# Nanobody swaps against a bacterial thioredoxin-like fold protein

The target is a bacterial thioredoxin-like fold domain-containing protein.

Target sequence: MKSQTQFYHAGCPVCTSAEKFVAQSLDPARFDVEIVHLGEQGQRIGEAEQRGVQSVPALVLDGQVFHINHGADLSALA

Starting nanobody, numbered sequentially along the chain: QVQLVESGGGLVQAGGSLRLSCAASGSISSPVVMGWYRQAPGKQRELVAAIVLGPFLDYADSVKGRFTLSRDNAKNTVYLQMNSLKPEDTAVYYCNVRDYGSYWGQGTQVTVSS

Predicted starting complex, target first:
């Protein structure tokens, strides 16, 4: 079974840098990765909050949230 | 197979410092996550600090500014420098490495006395 992974971002420079590493580090044969641009899909901000995301960029890996430092709080995207 | 060897725990007075080490051996080339969790008696295990996707860091709010996570890629070793320790930091600290599986160390006890 593939690990279920979400990467939430808003197109900021830190987000763009982190997205590059998502592509390099998460083998699609082993990770089912969904990339979500919350700046473009603002309707999904609630989903991210329910999973425990507080700021972007964030990696959710099998339900565990990792926040990449120096990102933007989700409240700033509303 | 990945083996994790933890060291550096012990007894320290509040305000003191400890440095934890976790050496990973076996066939790891590029882990997705390397970091530390902790569990105090009667509490759930919680994330303390992690290196994510290579260069990125995530710290629990309760340890920001006091703990510093670093990595020596040549040795597949991660370090947790713990400064300004408080009694509430008392816990068993577990090293965790994630590539496609999740690997855990046996834990090292950290005890902070007042």
């Amino acid at each position: 079974m593939k690990s279920q992974t979400q990467f939430y971002h808003a197109g900021c420079p830190v987000c763009t840098s982190a997205e590059k590493f998502v592509a390099q580090s998460l083998d699609p044969a082993r990770f089912d990765v969904e990339i979500v641009h919350l700046g473009e899909q603002g309707q999904r901000i609630g989903e991210a909050e329910q999973r425990g995301v507080q700021s972007v960029p964030a990696l959710v890996l099998d339900g565990q949230v990792f926040h990449i430092n120096h990102g933007a709080d989700l409240s700033a995207l509303a | 197979q990945v083996q994790l060897v933890e060291s550096g725990g012990g007894l320290v007075q509040a305000g003191g410092s400890l440095r934890l080490s976790c050496a990973a051996s076996g066939s790891i080339s590029s882990p997705v996550v390397m970091g530390w969790y902790r569990q105090a008696p009667g509490k759930q295990r919680e994330l303390v600090a992690a290196i994510v996707l290579g260069p990125f860091l995530d710290y629990a709010d309760s340890v920001k500014g006091r703990f510093t996570l670093s990595r020596d890629n040549a040795k597949n070793t991660v370090y947790l420098q713990m400064n300004s320790l408080k009694p509430e930091d008392t816990a068993v600290y577990y090293c965790n490495v994630r590539d496609y599986g999740s690997y855990w160390g046996q834990g090292t006890q950290v005890t902070v006395s007042s």

All structures and effects on binding come from computational predictions of the interface, not from measurements.

## CDR2 and CDR1 at the hydrophobic surface

Swapping the binder's phenylalanine 56 to valine is predicted to diminish binding sharply. In the starting design, this CDR2 ring lies against target Ala18, Phe21 and Ile68, whereas the mutant cannot be placed reliably. Valine is probably too short to span that nonpolar patch.

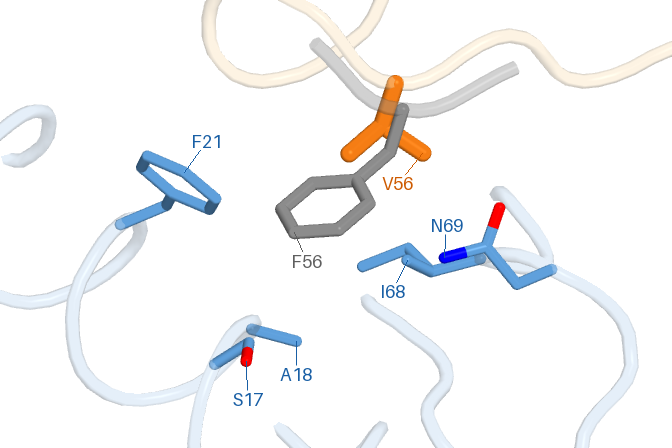
Phenylalanine 56 to valine near target Ala18, Phe21 and Ile68, with the old side chain gray, the new one orange and target residues blue. The close-ups each come from a single predicted structure, whose polar contacts are dashed; a bond that most other predictions lack is treated as absent in the text.

In CDR1, valine 33 to leucine is expected to hurt. Both side chains touch target Phe66, so the extra carbon brings no new partner and may crowd the site.

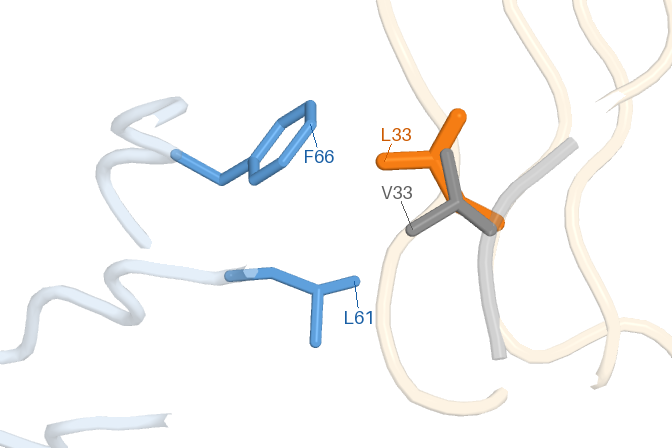
Valine 33 to leucine beside target Leu61 and Phe66.

Predicted affinity also decreases when valine 33 to leucine is paired with aspartate 58 to asparagine. Asn58 keeps the hydrogen bond to the backbone of target His67 but stops packing against that residue. Binder Ala50 also loses target Phe66, and binder Arg98 loses target Leu61. Since Leu33 is unfavorable alone, the effect of Asn58 is unclear.

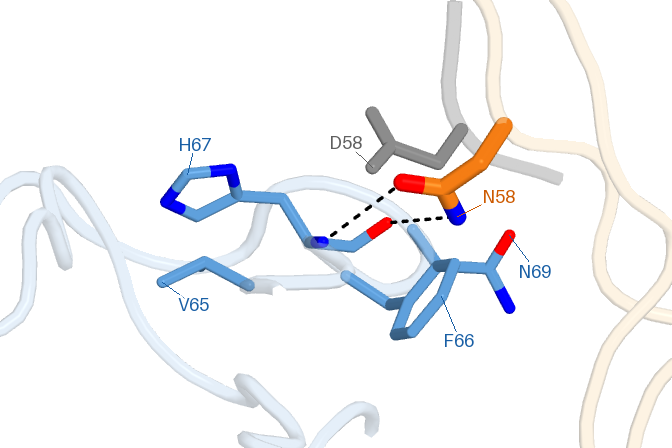
Aspartate 58 to asparagine beside target Phe66 and His67.

A mutant combining leucine 53 to proline with aspartate 58 to phenylalanine is predicted to destabilize the complex greatly. Binder Leu53 normally nestles among target Phe21, Val22, Leu26 and Leu59, and no dependable arrangement emerges after the swaps. Proline could underfill this hollow or distort CDR2, though either change may be responsible.

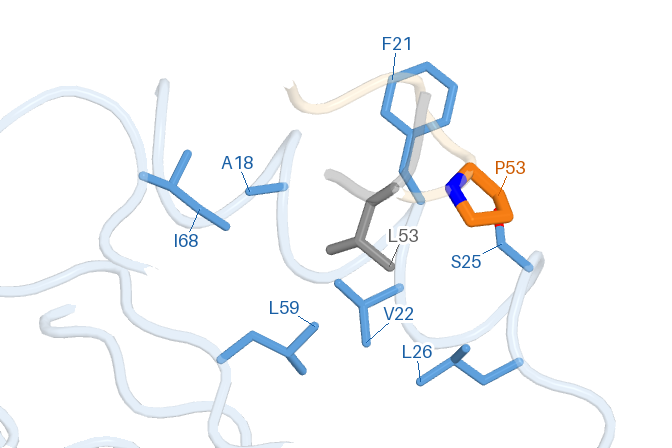
Leucine 53 to proline among target Phe21, Val22, Leu26 and Leu59.

With valine 33 to proline, predicted affinity decreases steeply. Valine's contact with target Phe66 gives way to an uncertain binding mode. Proline is compact, but it restricts the backbone and lacks an amide hydrogen, which may disturb the end of CDR1.

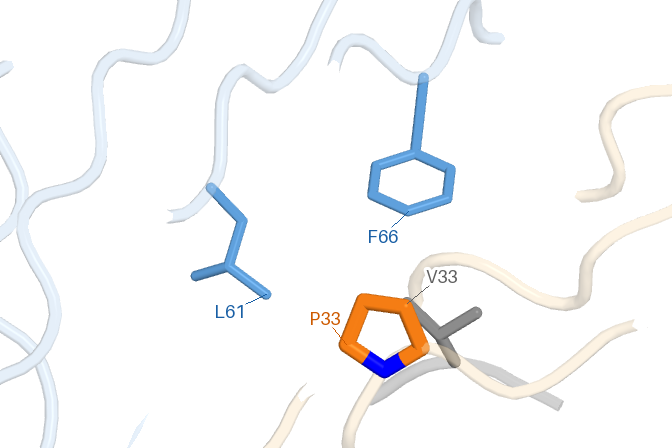
Valine 33 to proline near target Leu61 and Phe66.

Leucine 53 to phenylalanine, together with arginine 98 to asparagine in CDR3, leaves predicted binding about the same. Phe53 retains leucine's partners and adds target Ser25. Asn98 still touches target Leu61 but gives up the salt bridge to Asp62 and the hydrogen bond to Ser3. Elsewhere, binder Val32 reaches target Leu61, and binder Asn96 bonds to target Gln64. Gains and losses may cancel, and the starting design remains the current lead.

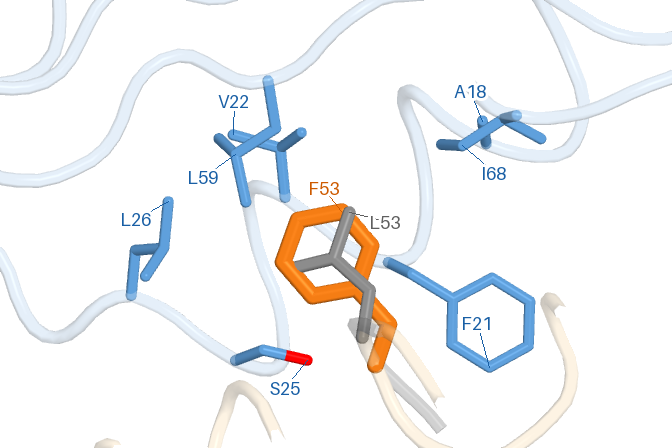
Leucine 53 to phenylalanine among target Phe21, Val22, Ser25, Leu26 and Leu59.

Valine 33 to alanine is predicted to boost binding strongly. Alanine still meets target Phe66, and contacts appear elsewhere: binder Val32 touches target Leu61, the backbone of binder Tyr59 bonds to target Asn69, and binder Asn96 bonds to target Gln64. Binder Leu53 and Arg98 let go of target Leu26 and Ser3, respectively. The smaller side chain plausibly lets the nanobody settle more snugly, without proline's backbone constraints. This mutant becomes the current lead.

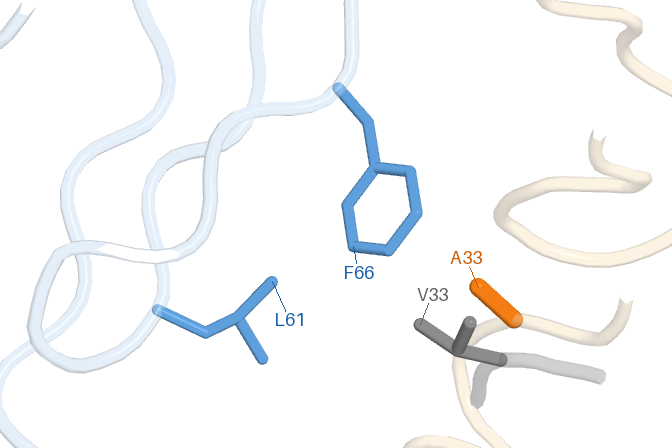
Valine 33 to alanine beside target Leu61 and Phe66.

## CDR3 and the target segment from Leu61 to Asn69

Adding serine 30 to aspartate and arginine 98 to asparagine to the Ala33 lead is expected to hurt badly. Binder position 30 has no consistent target partner before or after. Asn98 hydrogen-bonds to target Asp62 and Gln64 but lacks arginine's salt bridge, its Phe66 contact and its bond to the Leu61 backbone. The backbone bonds from binder Leu57 and Tyr59 to target Asn69 also disappear. Lost charge pairing may matter, but Asn98 is tolerated alongside Phe53 in the starting design, so it cannot be assigned the whole loss.

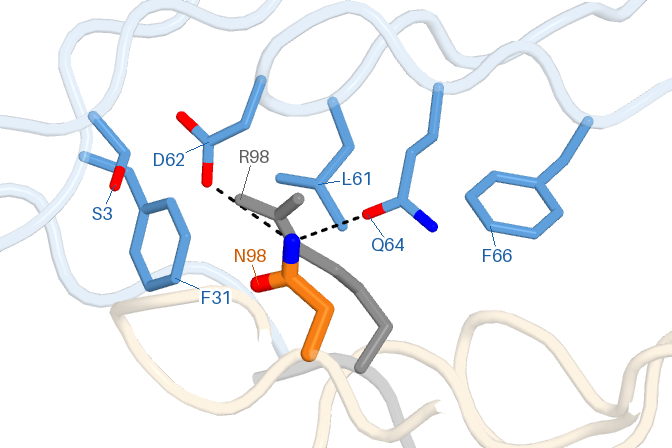
Arginine 98 to asparagine near target Leu61, Asp62, Gln64 and Phe66.

With leucine 57 to asparagine and aspartate 58 to tyrosine in CDR2, predicted affinity increases. Position 57 keeps its backbone-to-backbone hydrogen bond with target Asn69. Tyr58 rests against target His67, though without aspartate's bond to that residue's backbone. A broad ring may suit the histidine better, but the two swaps share the credit. Both join Ala33 in the current lead.

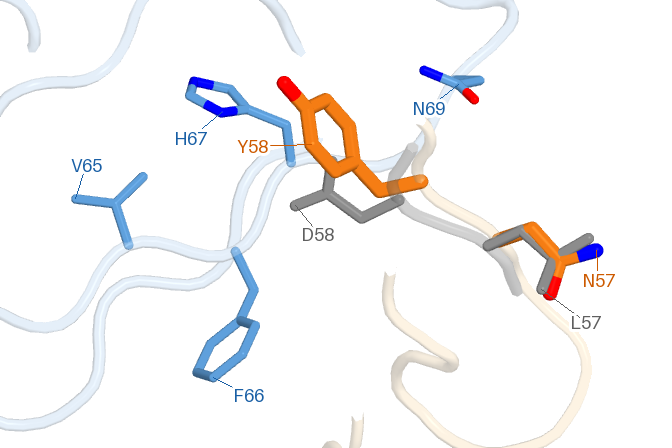
Leucine 57 to asparagine and aspartate 58 to tyrosine along target Phe66, His67 and Asn69.

Arginine 98 to leucine is predicted to destabilize the complex severely. In the current lead, Arg98 lies along target Leu61 and Phe66, forms a salt bridge with Asp62, and hydrogen-bonds to Gln64 and the Leu61 backbone. The mutant has no convincing placement, presumably because leucine can supply none of those polar interactions.

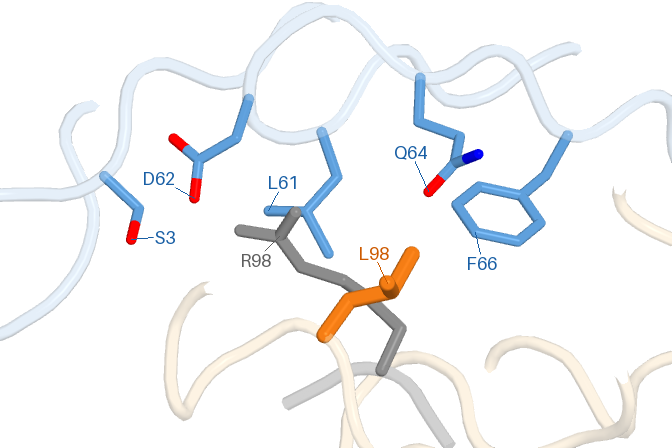
Arginine 98 to leucine near target Leu61, Asp62 and Gln64.

Together, asparagine 96 to aspartate and tyrosine 100 to serine are predicted to diminish binding greatly. Position 96 trades its hydrogen bond to target Gln64 for a glancing contact with Phe66. Ser100 loses tyrosine's bond to the backbone of target Met1, although it engages Ser3, Arg30 and Phe31. Binder Arg98 loses its salt bridge, and both it and Ser102 stop bonding to target Gln64. The new negative charge may disrupt this polar network, but its effect is not isolated.

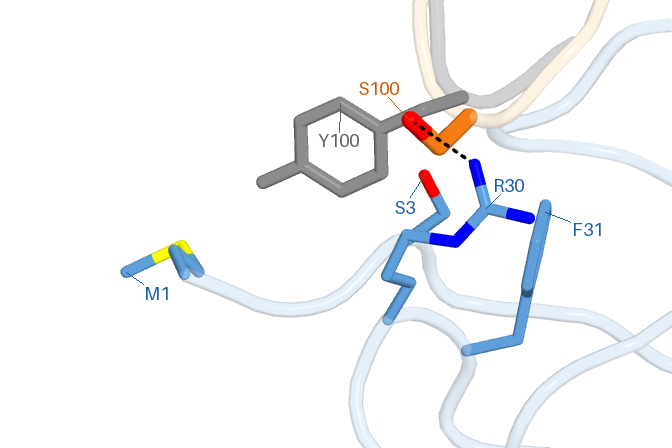
Tyrosine 100 to serine near target Met1, Ser3, Arg30 and Phe31.

Swapping arginine 98 to tyrosine is expected to hurt. The ring preserves contact with target Leu61 and Phe66 and adds Phe31, while hydrogen bonds form to Ser3 and Asp62. That mix may explain why it fares better than leucine. Still, a neutral side chain cannot replace the salt bridge, and the bonds to target Gln64 and the Leu61 backbone are gone.

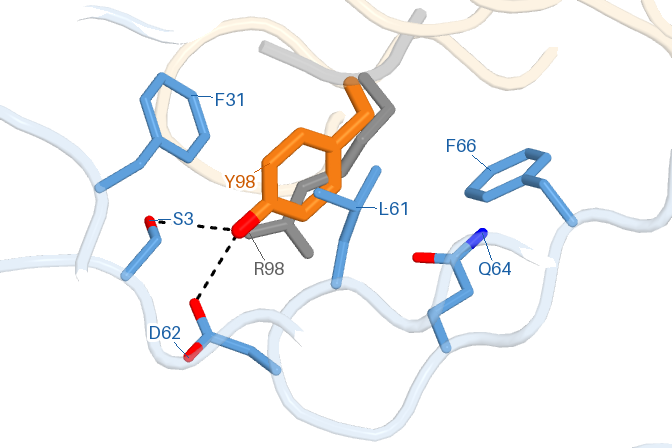
Arginine 98 to tyrosine near target Ser3, Phe31, Leu61, Asp62 and Phe66.

## CDR2 and CDR1 around target Phe21, Phe66 and His67

For leucine 53 to histidine, predicted affinity decreases sharply. Leucine sits against target Phe21, Val22 and Leu59, while the mutant's position on the target is unresolved. Phenylalanine is accommodated here in an earlier double mutant, so histidine's polarity is a likelier cause than its size.

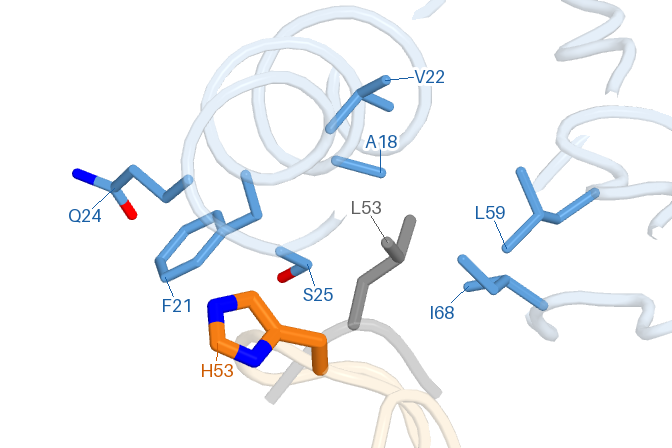
Leucine 53 to histidine, with the mutant laid onto the earlier design's pose, near target Phe21, Val22 and Leu59.

Tyrosine 58 to threonine is predicted to diminish binding substantially. Threonine touches target Phe66 and bonds to the His67 backbone, much as the original aspartate does, but loses the packing against His67. Binder Tyr37, Val52 and Leu53 also part from target Gln64, Ile68 and Phe21, respectively. With Asn57 unchanged, this suggests that the tyrosine is worth more here than the recovered hydrogen bond.

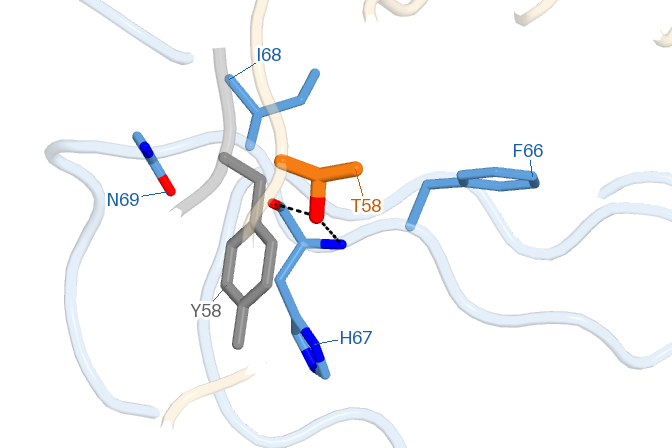
Tyrosine 58 to threonine beside target Phe66, His67 and Ile68.

Combining valine 52 to leucine with tyrosine 58 to asparagine is expected to hurt severely. In the current lead, Val52 meets target Phe66 and Ile68, and Tyr58 meets His67. The mutant yields no trustworthy complex, so crowding by leucine and loss of the ring both remain possible causes.

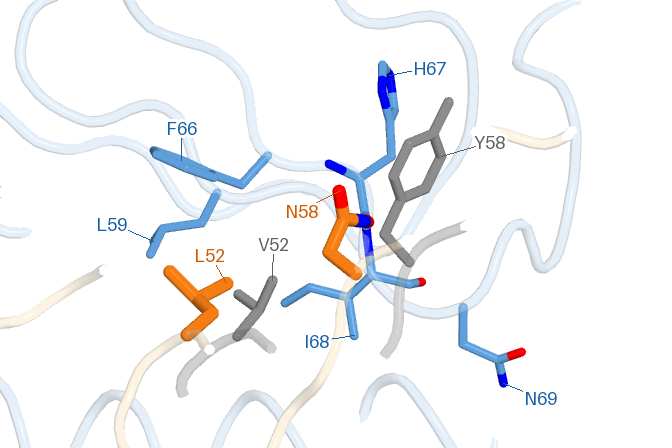
Valine 52 to leucine and tyrosine 58 to asparagine near target Phe66, His67 and Ile68.

Alanine 33 to phenylalanine is predicted to destabilize the complex greatly. Alanine's methyl group already reaches target Phe66, and with a ring in its place the nanobody finds no well-defined seat. This fits the idea that space here is tight.

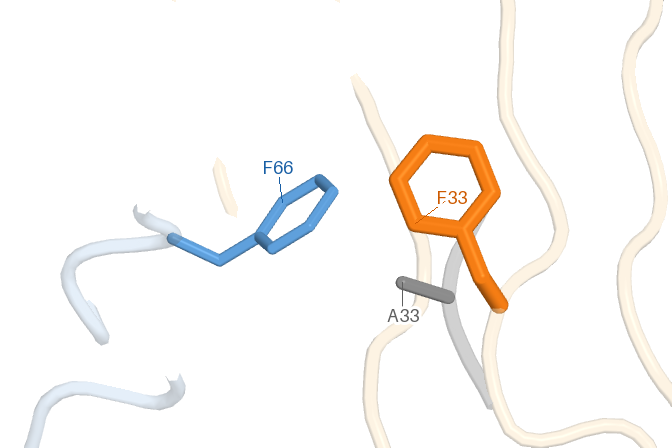
Alanine 33 to phenylalanine beside target Phe66.

When phenylalanine 56 to isoleucine accompanies tyrosine 58 to proline, predicted affinity decreases steeply. In the current lead, Phe56 covers Val14, Ser17, Ala18 and Phe21 on the target's helix, as well as Ile68. The mutant's contacts are too uncertain to read. Isoleucine may cover less of the helix, while proline removes the ring at target His67 and could bend the backbone that pairs with Asn69.

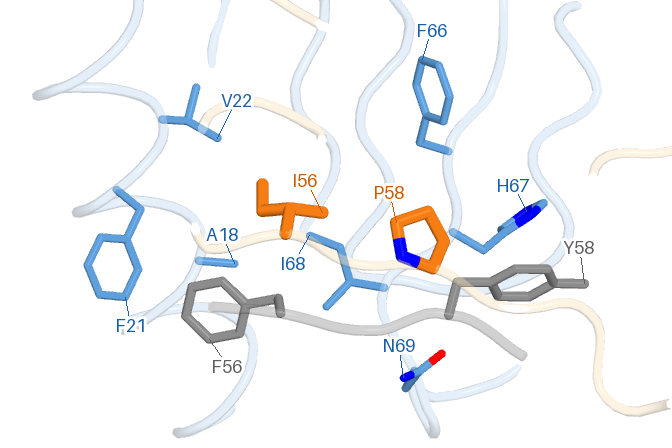
Phenylalanine 56 to isoleucine and tyrosine 58 to proline near target Ala18, Phe21, His67 and Ile68.

Alanine 33 to tyrosine is expected to hurt badly. Tyrosine keeps target Phe66, adds Leu61 and hydrogen-bonds to Asp62. However, binder Leu53 and Phe56 lose target Phe21 and Val14, respectively, and binder Tyr37 loses its bond to target Gln64. The bulky residue seems to gain local contacts at the expense of the wider fit.

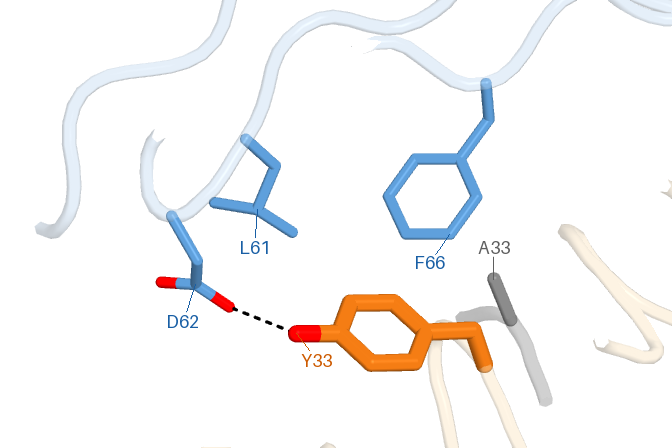
Alanine 33 to tyrosine near target Leu61, Asp62 and Phe66.

A mutant carrying valine 32 to phenylalanine and alanine 33 to leucine is predicted to diminish binding sharply. Binder Val32 contacts target Leu26 and Leu61, next to where Ala33 meets Phe66, and the enlarged pair cannot be positioned with confidence. Overfilling is plausible given the earlier Leu33 result, though the share due to Phe32 is unknown.

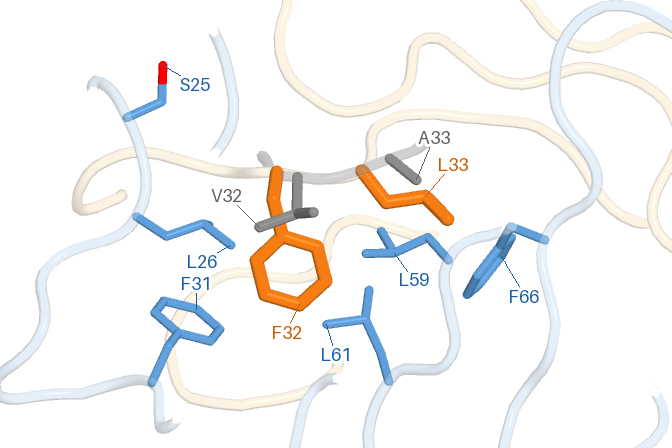
Valine 32 to phenylalanine and alanine 33 to leucine near target Leu26, Leu61 and Phe66.

## The whole interface

The best design overall carries valine 33 to alanine, leucine 57 to asparagine and aspartate 58 to tyrosine. Its interface is modelled with confidence, and it is predicted to bind far better than the starting nanobody.

Final sequence: QVQLVESGGGLVQAGGSLRLSCAASGSISSPVAMGWYRQAPGKQRELVAAIVLGPFNYYADSVKGRFTLSRDNAKNTVYLQMNSLKPEDTAVYYCNVRDYGSYWGQGTQVTVSS

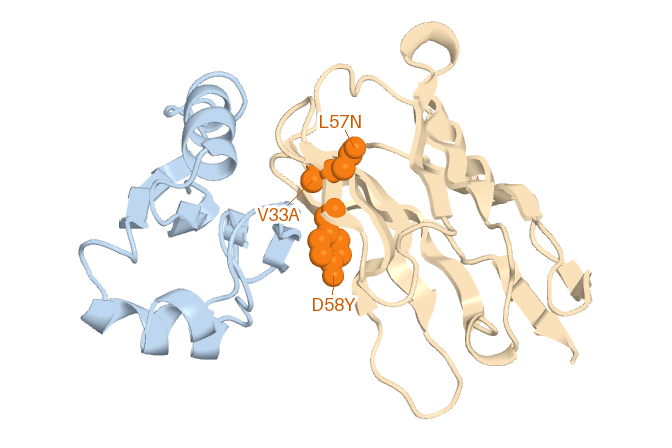
The whole final complex, with the target pale blue, the binder pale orange and the side chains that differ from the start as orange spheres.

The predictions favor a binder that covers the target's helix with hydrophobic CDR2 side chains. These are an aromatic ring at position 56 and a nonpolar residue at 53, either leucine or possibly phenylalanine. Around target Phe66, they favor alanine at binder position 33, with Leu47, Ala50 and Val52 completing the contact and Val32 against nearby target Leu61. Tyrosine is preferred at binder position 58, against target His67, while positions 57 and 59 hold target Asn69 through their backbones.

On the polar side, the predictions favor arginine at binder position 98, which combines packing with a positive charge opposite target Asp62. Binder Tyr37, Asn96 and Ser102 supply hydrogen bonds to target Gln64, and Tyr100 rests near the target's N-terminus.

The clearest things to avoid are bulk or proline at binder position 33, histidine at 53, small branched residues at 56 or 58, and a purely nonpolar residue at 98. Proline at 53 or 58, larger residues at 32 or 52, and aspartate at 30 or 96 are also suspect, though each appears only in a double mutant. Extra contacts at one site are not expected to help if they unseat the rest of the interface.